# Side-chain edits in a minibinder against Sm D2

A proline at the start of a short helix marks the binding site on small nuclear ribonucleoprotein Sm D2 from Tenebrionidae, beside a strand rich in isoleucine and valine. A 72-residue minibinder was edited against this surface. All structures and binding effects described here were computed, and none was measured.

Target sequence: MALTKPKSEMTAEELQMREEEEFNTGPLSVLTQSVKNNTQVLINCRNNKKLLGRVKAFDRHCNIVLENVKEMWTELPRPGKGKKKAKPVNKDRFISKMFLRGDAVIIVVRNPLATAS

Starting binder: GPPPPREPFSLKMNKEQIIELFESEGLDTKKLKEKLKNFEGKIEFLFVNGSPSEPNKEETRKIIEAIRILFQ

Folding the sequences together gives this model.
């Protein structure tokens, strides 16, 4: 069984091909498939916001450019004077394009059948 | 004990695996089974800083939350 040659012996073209293979077969392929198939992803962020959008671009650190994003979150409204505890309220907004830092990403979820053709 | 190593990992779950997860967590699956009856694919999950062997308790909670959002 042949061992993969070390990166120090690879040409720039070989390194690029290896990275592309990793994006196609490794864990980040979830993002690759959103780009390739124009599928939406649901992203759970560290700030308790959820994002539903299309991945336009990403890198190996999970920094992500998203398009057509529905940002969703829940707020606890401040109770009025003499009123009982307020119930959570679901909020959302549309963002046409955004940059998401990889360190803010907890989970990315893709339903590949949402774009099946 | 020490925190597990952090690295990206992904997993895929078909409808039977999703139902088994809810059952193993003691959650009601009646409505879930109805929502999933026509689902024939796999849901793909990417954890950016997760454990590669099995989802931990927090990751499992995130999977369950995501499934409820997708199929409600």
């Amino acid at each position: 069984m042949a061992l993969t040659k070390p990166k120090s012996e690879m040409t720039a073209e070989e390194l690029q091909m290896r990275e592309e293979e990793e994006f196609n077969t490794g864990p980040l392929s979830v993002l690759t498939q959103s780009v390739k198939n124009n599928t939406q992803v649901l992203i759970n962020c560290r700030n308790n916001k959820k994002l539903l959008g299309r991945v336009k671009a990403f890198d190996r650190h999970c920094n992500i450019v998203l398009e057509n994003v529905k940002e969703m979150w829940t707020e606890l409204p401040r109770p009025g004077k003499g009123k009982k505890k307020a119930k959570p309220v679901n909020k959302d907004r549309f963002i046409s394009k955004m940059f998401l830092r990889g360190d803010a990403v907890i989970i990315v979820v893709r339903n590949p059948l949402a774009t099946a053709s | 004990g020490p925190p597990p190593p952090r690295e990206p990992f992904s997993l895929k779950m078909n409808k039977e695996q999703i139902i088994e997860l809810f059952e193993s967590e003691g959650l009601d699956t009646k409505k879930l089974k109805e929502k999933l009856k026509n689902f024939e694919g796999k849901i793909e999950f990417l954890f950016v800083n997760g454990s590669p062997s099995e989802p931990n308790k927090e990751e499992t909670r995130k999977i369950i939350e995501a499934i409820r959002i997708l199929f409600q």

Initially, the binder's second strand paired with target residues I106, V108 and R110. Its first strand lay against target P27, and its third helix covered target L42, K50 and V109. Each variant was compared with the parent sequence, the best design up to that point.

## K42->L and V48->D

Upon K42->L and V48->D, the complex was predicted to form far less readily, and the parent sequence was kept. No reliable pose emerged. Binder K42, in a loop, had only grazed the target, whereas V48 had packed against target C62 and V105 within the paired strand. Burying a carboxylate there was the likelier cost.

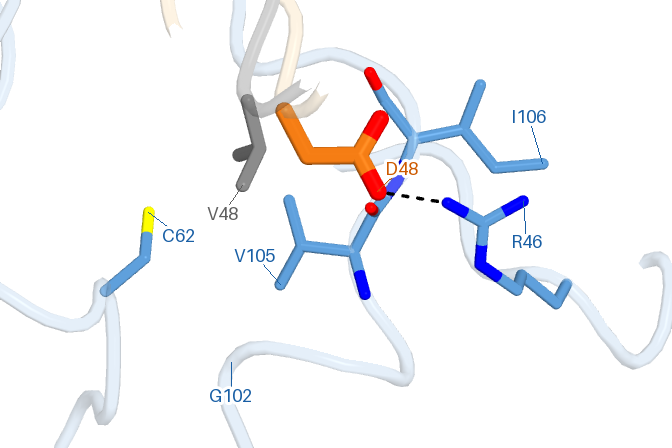
V48->D near target C62, V105 and I106, with the old side chain gray, the new one orange and target residues blue. Each close-up shows one of several predicted models, with close polar atoms joined by dashes; the discussion ignores those that don't recur across predictions.

## E40->A and K62->D

With E40->A and K62->D, affinity was expected to increase, and this variant became the parent sequence. Binder loop position 40 merely brushed target L113 either way. Position 62, in the third helix, moved its contact from target I106 to I107. The shorter, acidic side chain may have fitted better, although the edits were not separated.

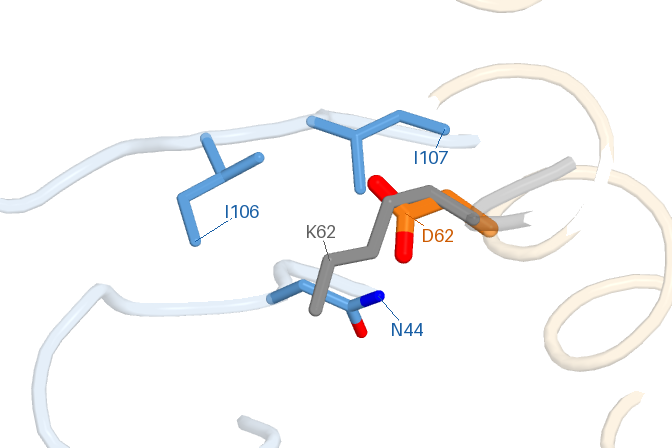
K62->D beside target N44, I106 and I107.

## A66->V and L70->H

A66->V with L70->H was a probable large impairment and was discarded. In the binder's third helix, V66 added target L42 to its V109 contact, while H70 kept L42 and reached N111. The added contacts did not explain the loss. Valine's poor helix propensity, or a polar ring against L42, may have contributed.

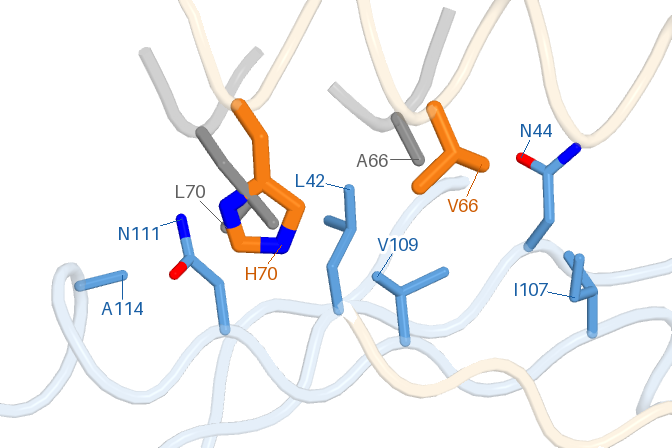
A66->V and L70->H among target L42, V109 and N111.

## E44->M and F71->L

The E44->M, F71->L variant fell far below the parent sequence in predicted binding and was dropped. Its placement was uncertain. Binder E44, in the second strand, had made a salt bridge with target R110 that methionine could not supply, while helical F71 had scarcely reached target N111. Losing the charge pair plausibly mattered in this background.

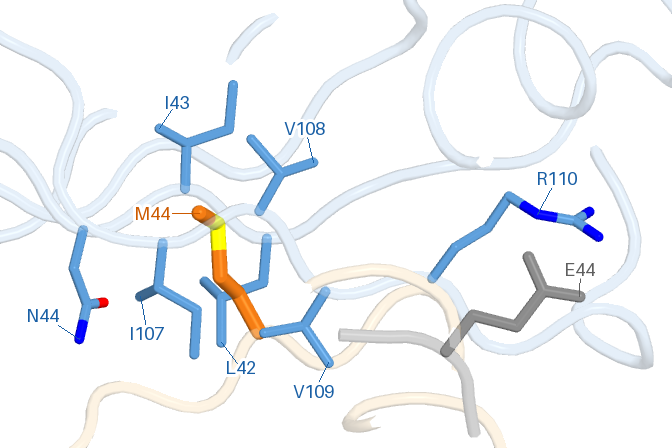
E44->M near target V109 and R110, with the variant laid onto the earlier design's pose.

## F45->L and F47->W

With F45->L and F47->W applied, binding was presumably reduced, so neither was retained. Both binder phenylalanines had extended from the second strand onto target I107. L45 kept target V109 but lost I107, which W47 still touched. Thinner coverage of this hydrophobic patch may have outweighed new contacts from the third helix.

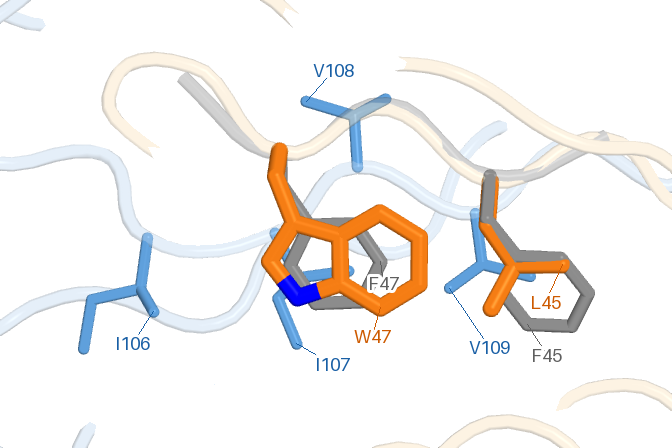
F45->L and F47->W over target I107 and V109.

## E44->G and L46->M

Upon E44->G and L46->M, the modelled complex formed less readily, and the parent sequence stood. Binder G44 preserved the backbone hydrogen bond to target R110 but lost the packing and salt bridge. M46 reproduced leucine's contacts with target P27, L28, V30, L31 and V108. The visible loss thus lay at 44, though greater flexibility at either strand position could have been costly.

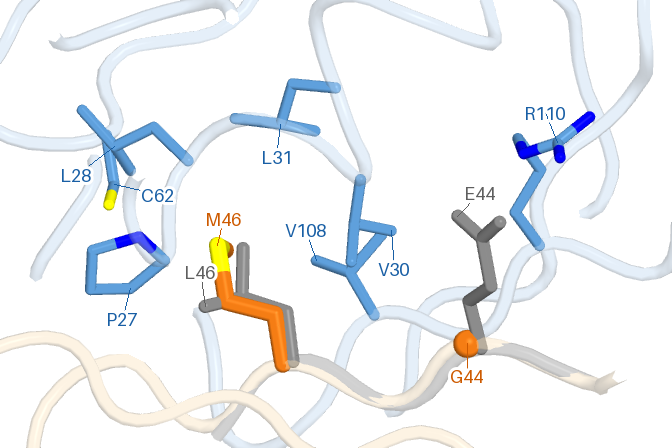
E44->G and L46->M with target P27, L28, V30, L31, V108 and R110.

## I43->Q and D62->T

For I43->Q with D62->T, affinity was predicted to drop sharply, and the pair was set aside. Binder Q43 exchanged packing on target N111 for V109 and a hydrogen bond to the R110 backbone. T62 kept target I107 and added N44, while binder P8 left target P27. The new contacts may not have repaid the loss of a strand-favoring isoleucine or the helix's charge.

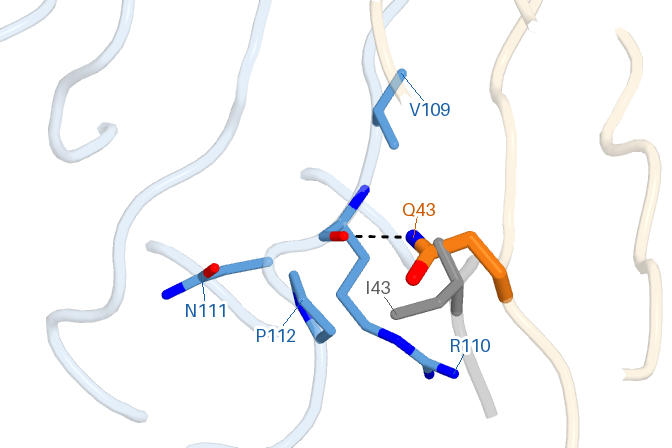
I43->Q beside target V109, R110 and N111.

## D28->S and I43->E

D28->S with I43->E was a probable severe impairment and was not carried forward. No dependable pose was found. Binder loop residue D28 had made no stable target contact, whereas I43 had rested on target N111. This further polar replacement suggested that position 43 needed a hydrophobic side chain, perhaps partly for the binder's own fold.

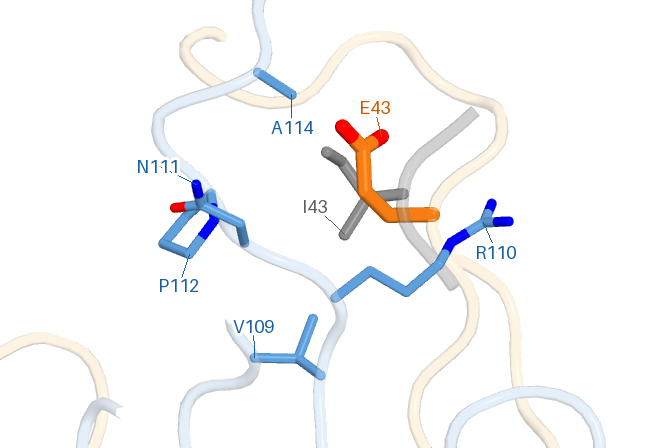
I43->E near target R110, N111 and P112.

## S10->Q and A66->L

The S10->Q, A66->L variant outperformed the parent sequence in predicted binding and replaced it. In the binder's first strand, Q10 kept target P27, reached V30 and hydrogen-bonded to S29. Where alanine had touched only target V109, L66 also met L42, N44, K50 and I107, apparently filling spare room beneath the helix. Binder E44 lost its backbone hydrogen bond to target R110.

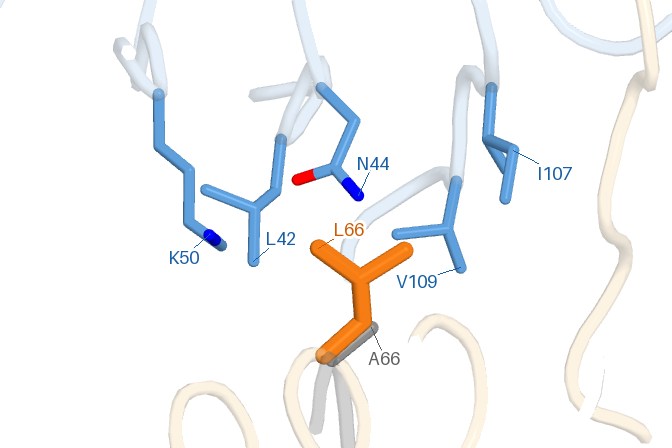
A66->L among target L42, N44, K50, I107 and V109.

## Q10->E and F47->L

With Q10->E and F47->L applied, binding was presumably maintained, and the parent sequence was kept. Binder E10 still packed on target P27 and V30 but lost the S29 hydrogen bond. L47 only skimmed target I107, while binder V48 gained packing on I106. Neither weakened contact appeared essential.

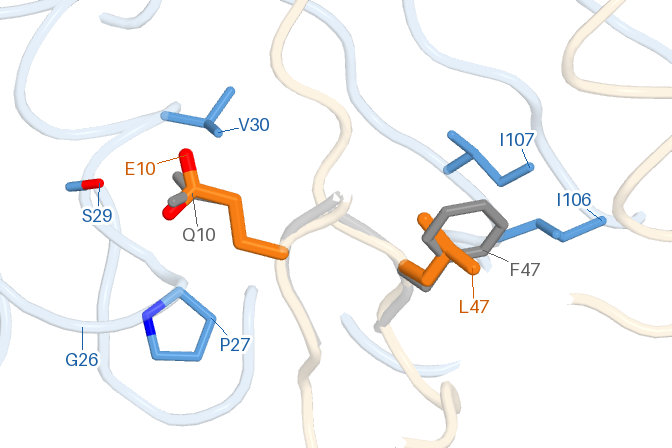
Q10->E and F47->L with target P27, S29, V30, I106 and I107.

## P8->F and E44->R

Upon P8->F and E44->R, the complex was predicted to form more readily, giving a new parent sequence. Binder F8 extended the first strand's reach from target P27 and L28 to H61 and C62, which V48 released. Position 44 was by now marginal with either charge. Binder R6 gained target G102, and Q10 bonded to the P27 backbone. The ring's broader coverage was a plausible but unisolated cause.

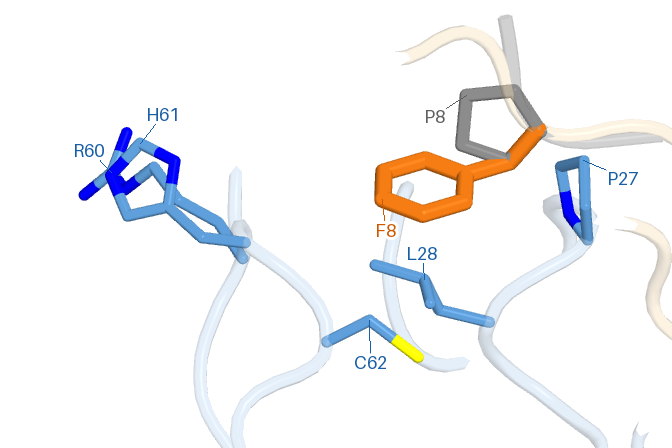
P8->F against target P27, L28, H61 and C62.

## L46->F and D62->A

With L46->F and D62->A, affinity was expected to fall steeply, and both were rejected. Binder F46 retained its backbone pairing but lost packing on target L28, L31 and V108, suggesting that the ring could not enter leucine's pocket. A62 made only glancing contacts. Binder R6, F8 and Q10 also lost interactions.

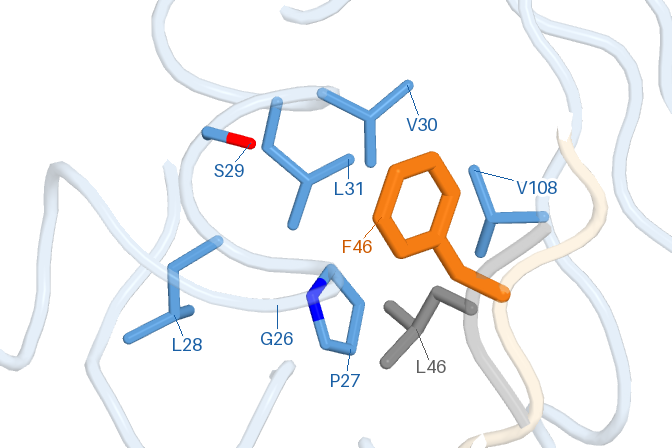
L46->F near target P27, L28, V30, L31 and V108.

## F8->N and F71->L

F8->N with F71->L was a probable wash, leaving the parent sequence in place. Binder N8 held only target P27, and L71 loosened from target L113, while binder V48 recovered C62. The contacts did not fully explain this tolerance, which argued against crediting F8 alone for the earlier gain.

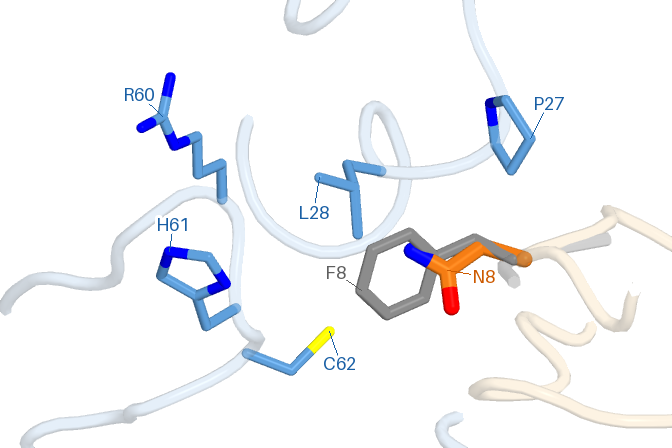
F8->N near target P27, L28, H61 and C62.

## Q10->N and L66->Y

The Q10->N, L66->Y variant badly underperformed the parent sequence in predicted binding and was abandoned. It could not be placed reliably. Tyrosine may have been too bulky for the space binder L66 occupied between target L42, I107 and V109. The shorter N10 may also have missed glutamine's hydrogen bonds to target G26, P27 and S29.

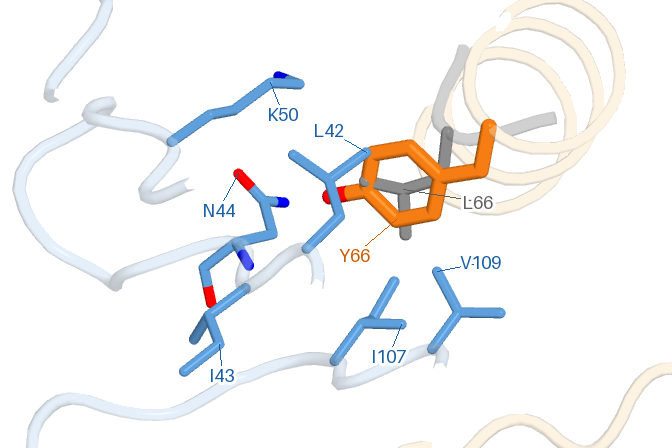
L66->Y among target L42, N44, K50, I107 and V109.

## V48->T and L66->M

With V48->T and L66->M applied, predicted binding held steady, and the parent sequence remained. Binder T48, similar in shape to valine, preserved the strand pairing and added hydrogen bonds to the backbone of target V105 and I106. M66 covered much the same surface as leucine, exchanging target K50 for I43. Both positions seemed to accept uncharged replacements of similar size.

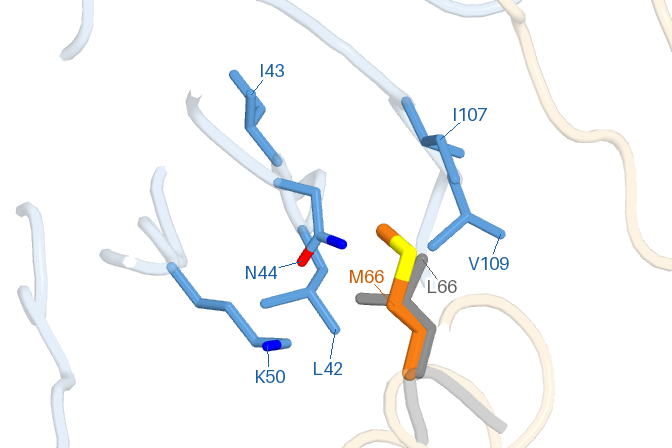
L66->M against target L42, I43, N44, I107 and V109.

## I69->A and F71->Y

Upon I69->A and F71->Y, the modelled complex formed about as readily, so the parent sequence was unchanged. Binder A69 gave up target K50 and most contact with L42, and binder E65 lost packing on K50. Y71 kept target L113 and hydrogen-bonded to N111. Gains at the helix end may have offset the losses.

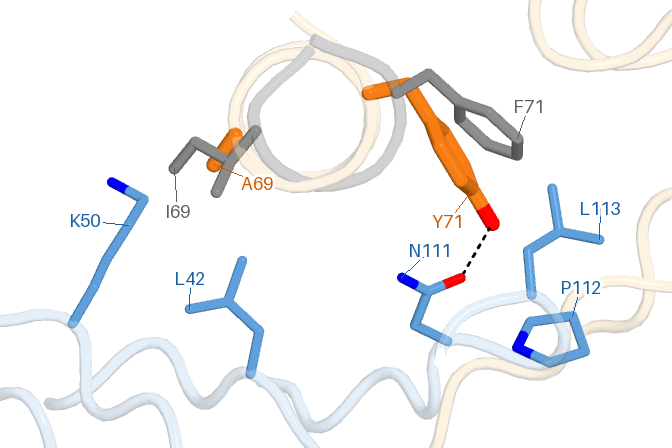
I69->A and F71->Y with target L42, K50, N111 and L113.

## R6->P and R44->D

For R6->P with R44->D, affinity was expected to stay put, and neither edit was adopted. Binder P6, in a loop, packed on target H61 in place of arginine's hydrogen bond to that backbone and contact with G102. D44 settled against target V30. Tolerance of this reversal suggested that charge at 44 had become unimportant.

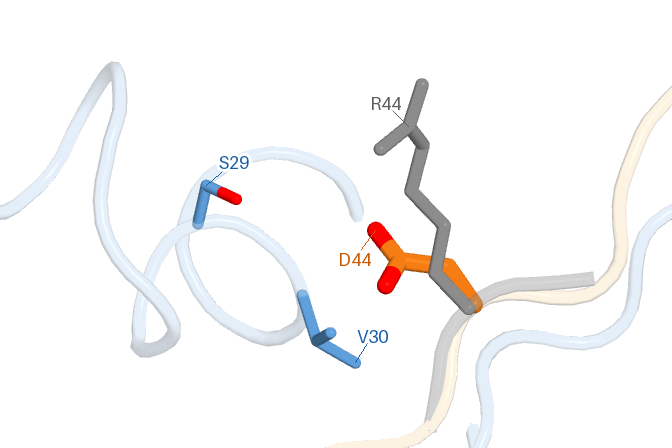
R44->D beside target S29 and V30.

## The resulting design

The best design carried P8->F, S10->Q, E40->A, E44->R, K62->D and A66->L. It was predicted to bind far better than the starting binder, with a confidently modelled interface.

Final binder: GPPPPREFFQLKMNKEQIIELFESEGLDTKKLKEKLKNFAGKIRFLFVNGSPSEPNKEETRDIIELIRILFQ

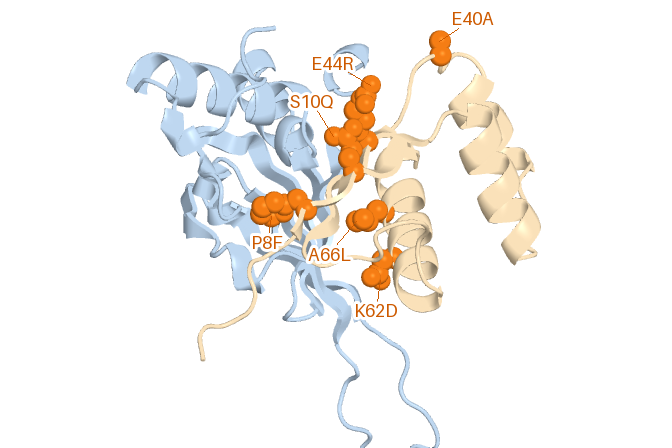
The whole final complex, with the target pale blue, the binder pale orange and side chains differing from the start as orange spheres.

## What the predictions favor

Because edits came in pairs, these preferences are inferences. The predictions favor a binder strand paired with target I106 and V108, with leucine at binder position 46 reaching between target P27, L28, V30 and L31. Around it, they favor isoleucine at 43, phenylalanine at 45 over target I107 and V109, and valine or threonine at 48.

In the binder helix, they favor leucine or methionine at 66, aspartate at 62 and leucine at 70. Glutamine or glutamate at 10 suited the surface around target P27. Binder positions 6, 8, 47, 69 and 71 allowed some variation, as did 44 once its contact with target R110 had faded.

The changes to avoid, each present in a variant with much weaker predicted binding, were polar residues at 43, aspartate at 48, aromatic rings at 46 or 66, threonine or alanine at 62, and valine at 66 combined with histidine at 70.